Student: The target is a nuclear transport factor 2 family protein from Pseudomonadota.

Target sequence: MPTSQDTDVSALRALAQTYFDAAYEMDAEKFASIFHPSSSVTKVAENGTLSVTPIANWLAAVRSAKAPQQQGSQREDQILLIDAESDLALVKVKLRVPPRSFTDLLSCLKVNGSWKIAQKVMTSNA

Starting minibinder: SKREEEKKEIKKLVAALIIIGIDGVEEITELFIKLVDNGMTVEEAKEYRDYFIDQVKSGREIKKELRKKLREYERRNQ

The predicted pose of the binder on its target:
């Protein structure tokens, strides 16, 4: 019999796969399905301050971006960590969005039975 | 108006830079709007954006190049 932990890890792997697919396709609806509406994307700016982008603004940027799929980009998707405890999880991923690669920390919460990304923190690569 | 439609197009094309982690997108947008006000076409602006992405330019490098270009366009209009 799978444990609650096994079920949660399987759901978080599915969340990560949706994340990778959304990034490959620049599919804002797929991103919206796994991001909580109150979430944000945070990185360190070149001047050393924090850059915080509300998810609605970030999704608008996704809609304007050229998809790696359209560029024929080779996927380099990696799940580096899934660490789940109760209604809290950390999902660490690495992926390529040409011409760059990113490492993201996806802080996830289980909200009404569904895992959602509450915050994305990412490498700046500045 | 034509100017407002060009601003919308510039905002869209520059917003894509957020996805690849480029900083200073607001200032980059303002610089491109000023360039368009001074004679750059929206298609030329898109070509410059794509060039900056392909050359893996940082936000600082992009702003520096755009400020230099803006001075050139402003001289042409004097």
């Amino acid at each position: 019999m799978p444990t609650s932990q096994d079920t949660d890890v399987s759901a978080l792997r599915a969340l990560a796969q949706t994340y990778f697919d959304a990034a490959y396709e620049m599919d804002a609806e797929k991103f919206a399905s796994i991001f909580h509406p109150s979430s944000s994307v945070t990185k360190v700016a070149e001047n050393g301050t924090l850059s915080v982008t509300p998810i609605a603004n970030w999704l608008a940027a996704v809609r304007s971006a050229k998809a790696p799929q359209q560029q024929g980009s080779q996927r380099e998707d990696q799940i580096l960590l899934i660490d789940a405890e109760s209604d809290l999880a950390l999902v660490k991923v690495k992926l390529r969005v040409p011409p760059r690669s990113f490492t993201d920390l996806l802080s996830c919460l289980k909200v009404n039975g569904s895992w959602k990304i509450a915050q994305k923190v990412m490498t700046s690569n500045a | 108006s034509k100017r407002e439609e060009e601003k919308k197009e510039i905002k869209k094309l520059v917003a894509a830079l957020i996805i690849i982690g480029i900083d200073g997108v607001e200032e980059i947008t303002e610089l491109f709007i000023k360039l368009v006000d001074n004679g750059m076409t929206v298609e030329e602006a898109k070509e410059y954006r794509d060039y900056f992405i392909d050359q893996v330019k940082s936000g600082r490098e992009i702003k520096k190049e755009l400020r230099k270009k803006l001075r050139e366009y402003e001289r042409r209009n004097q």

Tutor: Every structure and binding outcome we discuss is computed, not measured.

Student: What does the first step, D23→S/K57→Y/G59→R, do to the binder?

Tutor: The binder's loop residue D23 forms a salt bridge with target K43, lies against A45 and E46, and hydrogen-bonds to the E46 backbone. Binder K57 and G59 make backbone hydrogen bonds to target R100 and E46, respectively. The variant is predicted to bind far more weakly than the start. It has no reliable placement on the target, so the lost charge pair is only one possible cause.

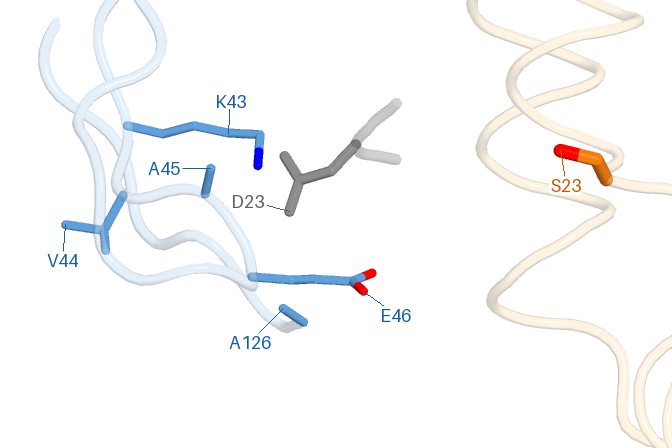
D23→S overlaid on the earlier pose near target K43, A45 and E46, with the old side chain gray, the new one orange and target residues blue. These views use one predicted model apiece and draw its polar contacts as dashes; the discussion ignores those that don't recur across predictions.

Student: And A16→G/I53→F/G59→N?

Tutor: In the binder, A16 of helix 1 rests on target S64 and A65, I53 of helix 3 meets target P99, and G59 bonds to target E46. This variant underperforms badly in silico. With no trustworthy bound structure, the three effects cannot be separated.

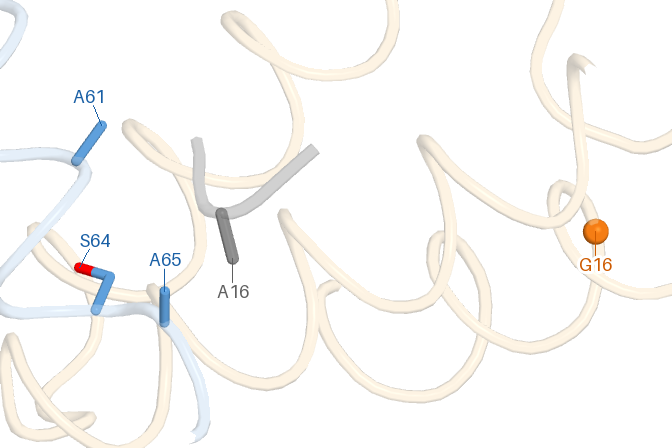
A16→G superimposed on the earlier pose, beside target A61, S64 and A65.

Student: What about G21→A/D23→E/R60→S?

Tutor: The binder's loop holds target K43 through the G21 backbone and the D23 side chain, while R60 in helix 4 pairs with target E46. The result is a much poorer predicted binder, with an uncertain position. Keeping the negative charge at 23 is not enough in this combination.

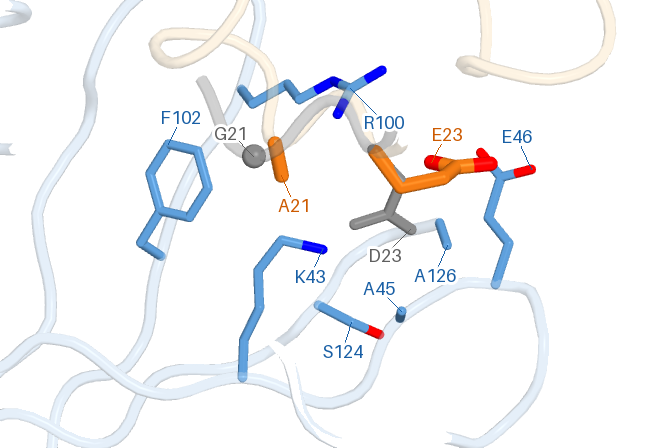
G21→A and D23→E placed on the earlier pose, near target K43, E46 and F102.

Student: How does D23→S/S58→T fare?

Tutor: Binder D23 is the partner of target K43, whereas the loop residue S58 only grazes target E46. The pair is far inferior by the score, and no dependable complex emerges. Serine cannot form a salt bridge, which may contribute.

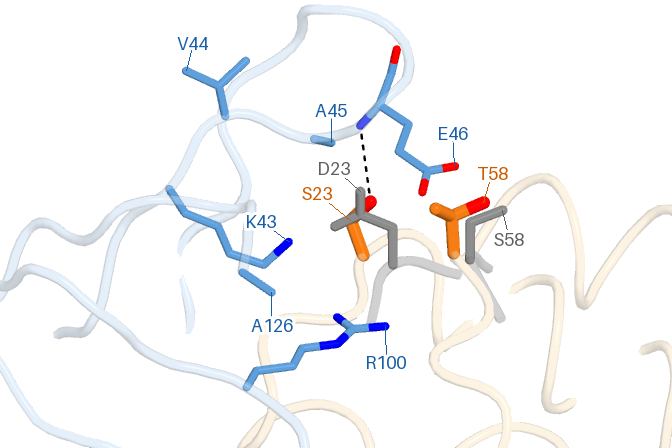
D23→S and S58→T with target K43, E46 and R100.

Student: What happens with I19→M/I22→A?

Tutor: Binder I19, in helix 1, sits among target M26, W58, A61, V62 and A65, and I22 in the following loop brushes target R100. Predicted binding is much weaker. The docking is unresolved, though flexible methionine might fill that hydrophobic patch less well, or alanine might loosen the loop.

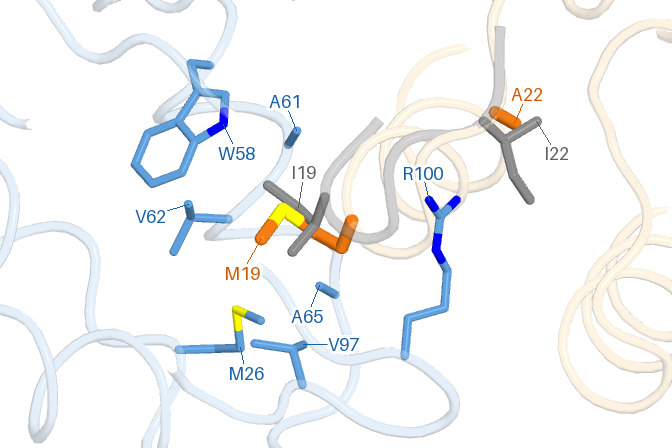
I19→M and I22→A with target M26, W58, V62 and R100.

Student: And D23→F/G59→N?

Tutor: Both binder residues hydrogen-bond to target E46, and D23 also pairs with target K43. The modelled interface deteriorates sharply, leaving no credible arrangement. Phenylalanine offers lysine no opposite charge, and asparagine may crowd the start of helix 4, but both explanations are guesses.

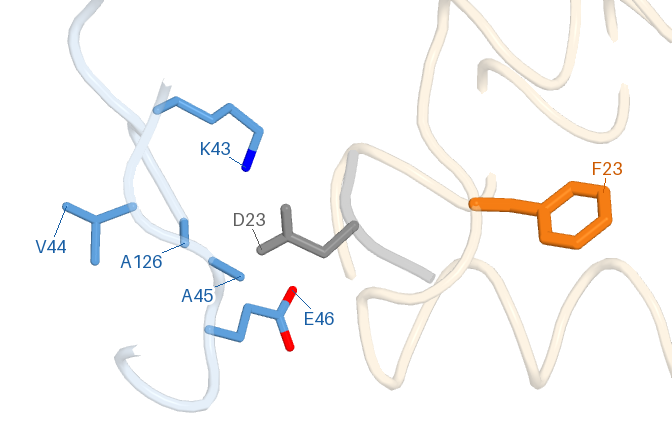
D23→F overlaid on the earlier pose, near target K43, A45 and E46.

Student: What comes of E6→R/I20→F/G59→S?

Tutor: In binder helix 1, E6 has no lasting target contact and I20 bonds through its backbone to target R100. G59 does likewise with target E46. This design underperforms by a wide margin. Its placement is too uncertain for contacts to explain why.

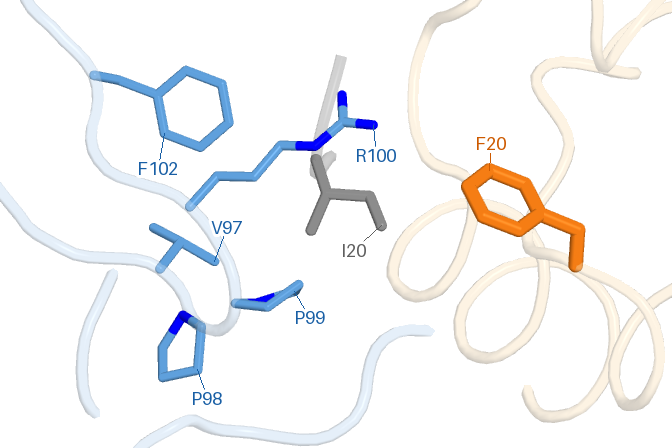
I20→F set on the earlier pose, near target V97, P99 and R100.

Student: How about A16→H/D23→Y/S58→W?

Tutor: Binder A16 lies against target S64 and A65, D23 engages target K43 and E46, and S58 skims that same glutamate. The variant is predicted to bind far more weakly, so the start remains the current lead. No clear binding mode appears; perhaps these rings are too bulky together, or the missing charge matters.

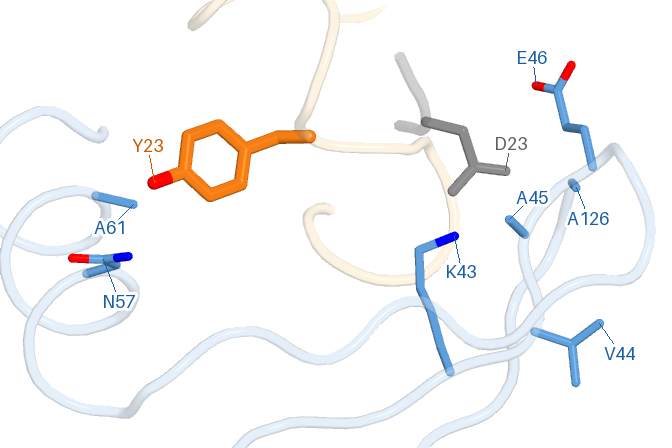
D23→Y superimposed on the earlier pose, with target K43, A45 and E46.

Student: What does I19→F/I20→Y/E26→P do?

Tutor: Binder I19 occupies the hydrophobic patch around target W58, I20 has its backbone bond to target R100, and E26 in helix 2 makes no steady contact. The modelled interface improves, and this becomes the current lead.

Binder F19 keeps target M26, W58, A61 and V62 and trades A65 for V97, while Y20 lies against target A65 and R100. Elsewhere, binder I22 settles on target R100 and R49 bonds to the target S64 backbone, although I53 loosens from target P99. The aromatic rings plausibly cover this surface better, but no single mutation can take the credit.

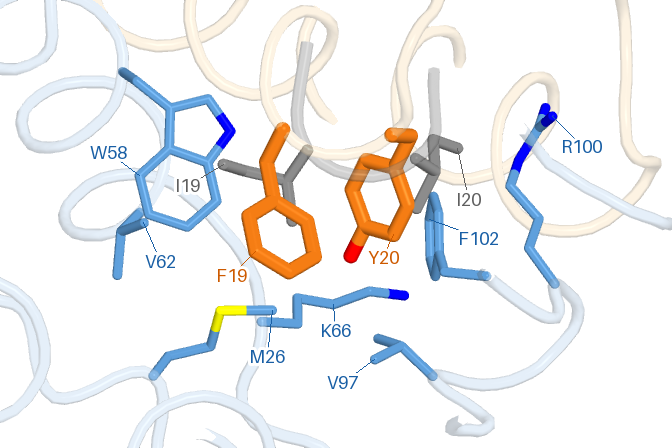
I19→F and I20→Y with target M26, W58, V62, V97 and R100.

Student: From that lead, what about A16→I/Q55→K/E74→K?

Tutor: Binder A16 touches target S64 and A65, while Q55 and E74, in helices 3 and 4, have no regular target partner. The design is far inferior by the score. Binder I16 retains only A65. F19 exchanges target A61 for F102, Y20 leaves target A65 for P98 and P99, and I22 loses target R100. The larger residue at 16 may be pushing helix 1 out of place.

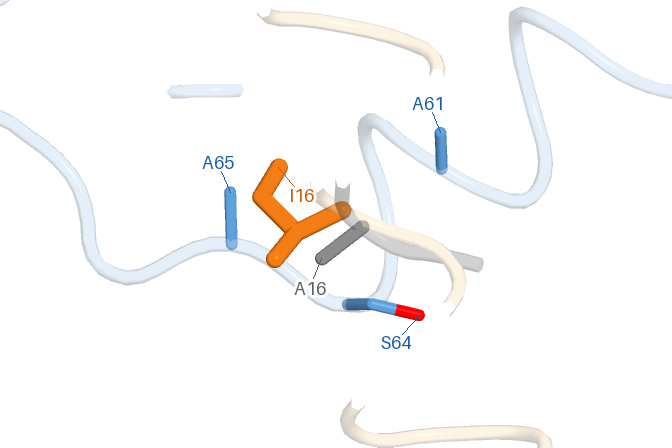
A16→I beside target A61, S64 and A65.

Student: And K12→Q/A16→L/Y20→K?

Tutor: All lie in binder helix 1. K12 makes a backbone bond to target S64, A16 sits against that serine and A65, and Y20 covers target A65 and R100. This is a much poorer predicted binder that cannot be placed reliably. Leucine may crowd the helix, and lysine would replace a ring with positive charge near the target's arginine.

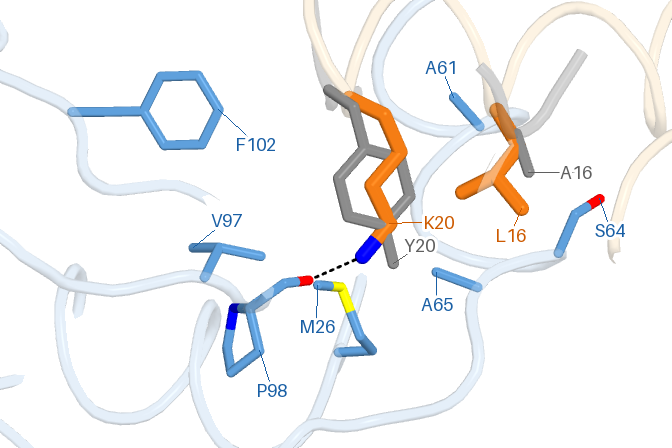
A16→L and Y20→K with target S64, A65 and V97.

Student: What is the effect of D23→S/F52→Y?

Tutor: Binder D23 still forms its salt bridge with target K43, and F52 in helix 3 only brushes target R100. The variant is predicted to bind more weakly than the current lead. Binder S23 hydrogen-bonds to target K43 and the E46 backbone, and Y52 remains marginal. A neutral hydrogen bond is probably an incomplete substitute for the charge pair.

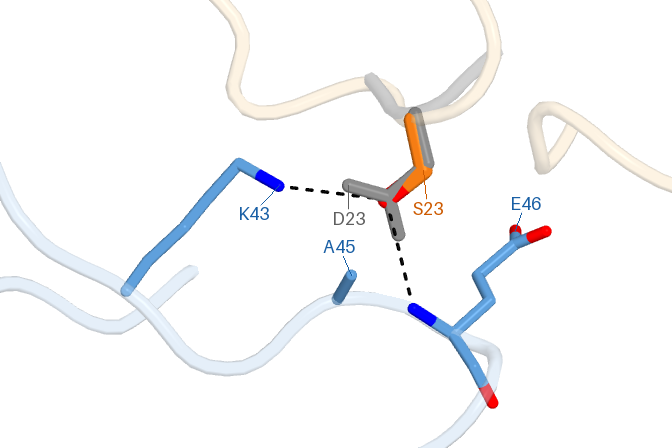
D23→S with target K43, A45 and E46.

Student: How does D50→E/F52→Y/D54→E compare?

Tutor: Along binder helix 3, D50 leans on target K66, D54 forms a salt bridge with it, and F52 grazes target R100. The design performs about the same in silico, so the current lead stays. Binder E50 takes over the salt bridge, E54 just reaches target P99, and Y20 loses target A65. One acid seems able to stand in for the other. F52→Y is tolerated here, which also points toward D23→S as the cost in the previous step.

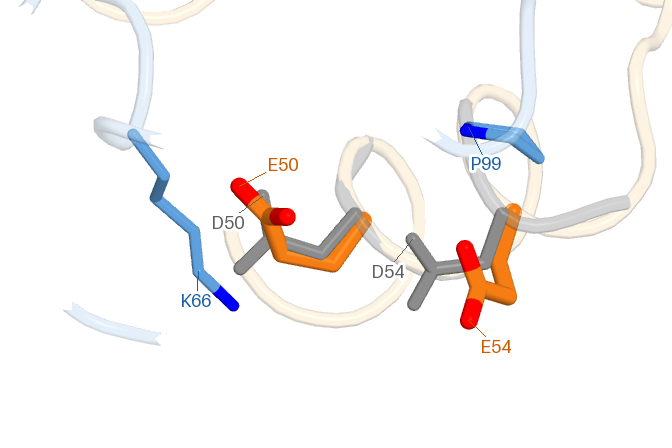
D50→E and D54→E with target K66 and P99.

Student: What about R49→L/I53→L/K57→E?

Tutor: Binder R49 bonds to the target S64 backbone, I53 lightly touches target P99 and R100, and K57 makes a backbone bond to that arginine. The modelled interface deteriorates severely, with no convincing pose. Leucine's side chain cannot replace arginine's hydrogen bond, though the other mutations could matter as much.

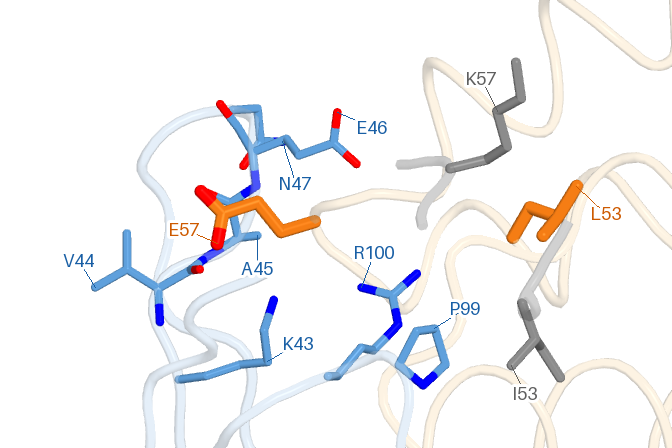
I53→L and K57→E overlaid on the earlier pose, near target E46, P99 and R100.

Student: And V56→G/G59→S?

Tutor: The binder's loop residue V56 rests on target P99 and R100, and G59 has its backbone bond to target E46. This pair outperforms the current lead in silico and is carried forward. Binder S59 keeps the bond, G56 hardly touches the target, and I53 gains a backbone bond to target R100 as I22 loses its packing there. Glycine may let the loop adopt a more suitable shape, although serine's share is unknown.

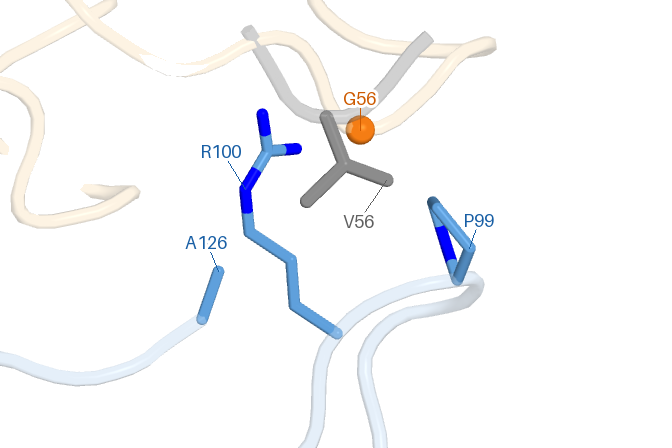
V56→G with target P99, R100 and A126.

Student: What follows from Y20→P/S59→A?

Tutor: Binder Y20 lies against target A65 and R100, and S59 bonds through its backbone to target E46. Predicted binding becomes much weaker. Binder A59 preserves that bond, but P20 touches only R100. Binder A16 also loses target A65, D23 its packing on target E46, and R49 its bond to target S64. Proline lacks both an aromatic ring and a backbone NH, so it may distort the end of helix 1.

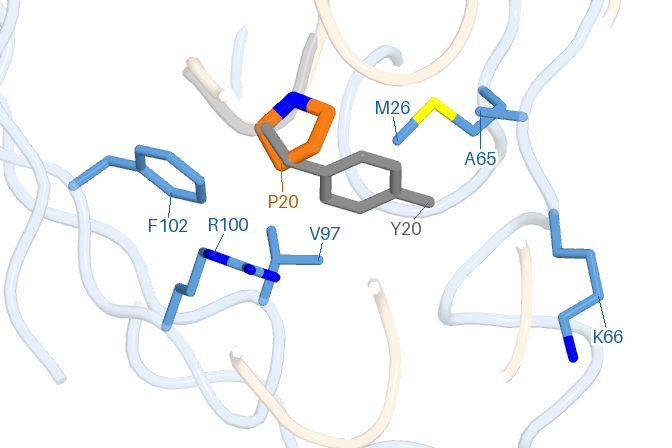
Y20→P with target A65, K66 and R100.

Student: How does K12→T/G21→E/R60→N turn out?

Tutor: Binder K12 and G21 make backbone bonds to target S64 and K43, respectively, and in this lead R60 only skims target E46. The variant underperforms heavily in silico. Both bonds survive, binder E21 presses against target K43, F102 and M122, and N60 bonds to target E46, while D50 loses target K66. The contacts do not readily explain so large a drop, but burying a charge beside hydrophobic residues could be costly.

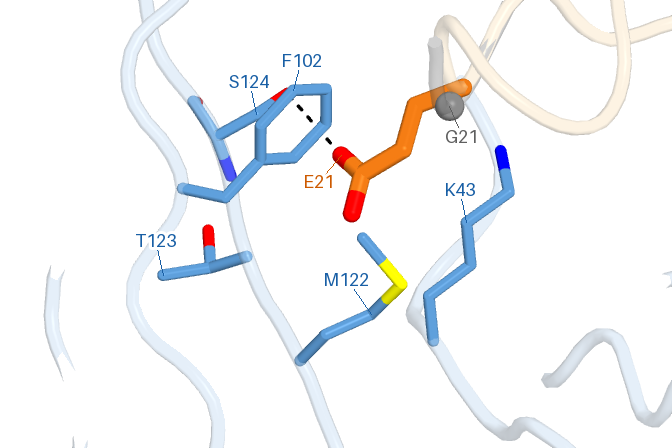
G21→E with target K43, F102 and M122.

Student: What about A16→G/L35→I/K69→I?

Tutor: Binder A16 sits on target S64 and A65, while L35 and K69, in helices 2 and 4, make no steady target contact. This is a better predicted binder and becomes the current lead. Binder G16 barely meets the target, and I35 and I69 stay out of contact, yet F19 gains target A65 and I53 gains target K66.

Removing the methyl group may let helix 1 settle closer. Still, A16→G was also part of a much poorer variant of the starting design, so context seems to matter, and the other two mutations may act through the binder's fold.

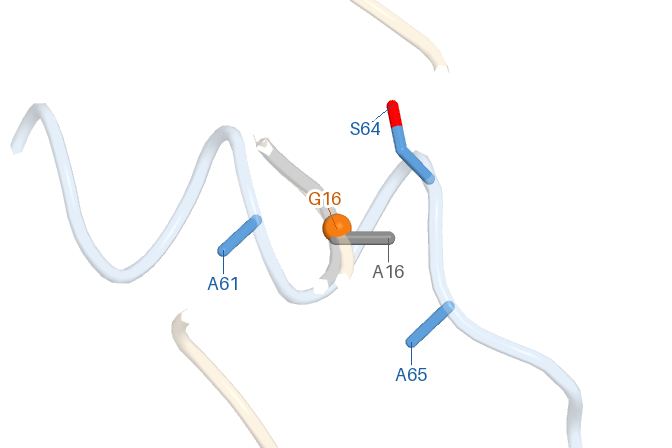
A16→G beside target A61, S64 and A65.

Student: Which design is best overall?

Tutor: That one, which is far superior to the start by the score. It carries A16→G/I19→F/I20→Y/E26→P/L35→I/V56→G/G59→S/K69→I.

Final sequence: SKREEEKKEIKKLVAGLIFYGIDGVPEITELFIKIVDNGMTVEEAKEYRDYFIDQGKSSREIKKELRKILREYERRNQ

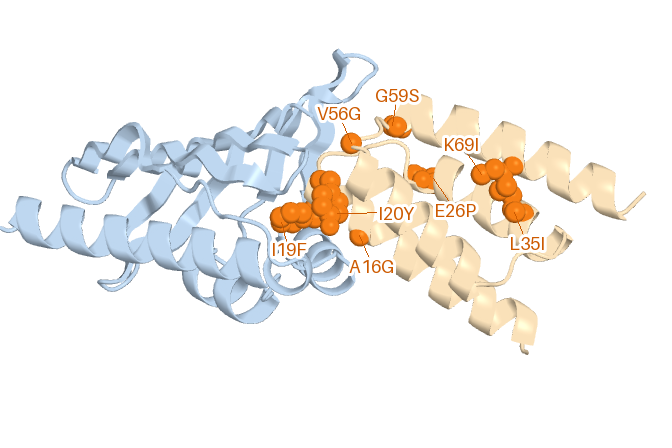
The whole final complex, with the target pale blue, the binder pale orange and side chains that differ from the start as orange spheres.

Student: So what does this target want from a binder?

Tutor: The predictions favor an aromatic pair at the end of helix 1. Binder F19 fills the hydrophobic patch of target M26, F31, W58, A61, V62, A65 and V97. Binder Y20 lies on target A65 and R100 and hydrogen-bonds to the K66 backbone. Nearby, they favor small residues, with glycine or alanine at binder position 16 and glycine at 21.

Around that core, they favor aspartate at 23 for target K43, despite the like charge of target E46 close by, and an acid at 50 or 54 for target K66. Binder R49 bonds to the target S64 backbone. Backbone hydrogen bonds complete the rim, from binder 12 to target S64, 21 to K43, 53 and 57 to R100, and 59 and 60 to E46, so local shape probably matters there.

The predictions disfavor designs with bulk at 16, lysine or proline at 20, a side chain at 21, or a replacement for D23. Each of those changes came with other mutations, so these preferences remain inferences from combinations.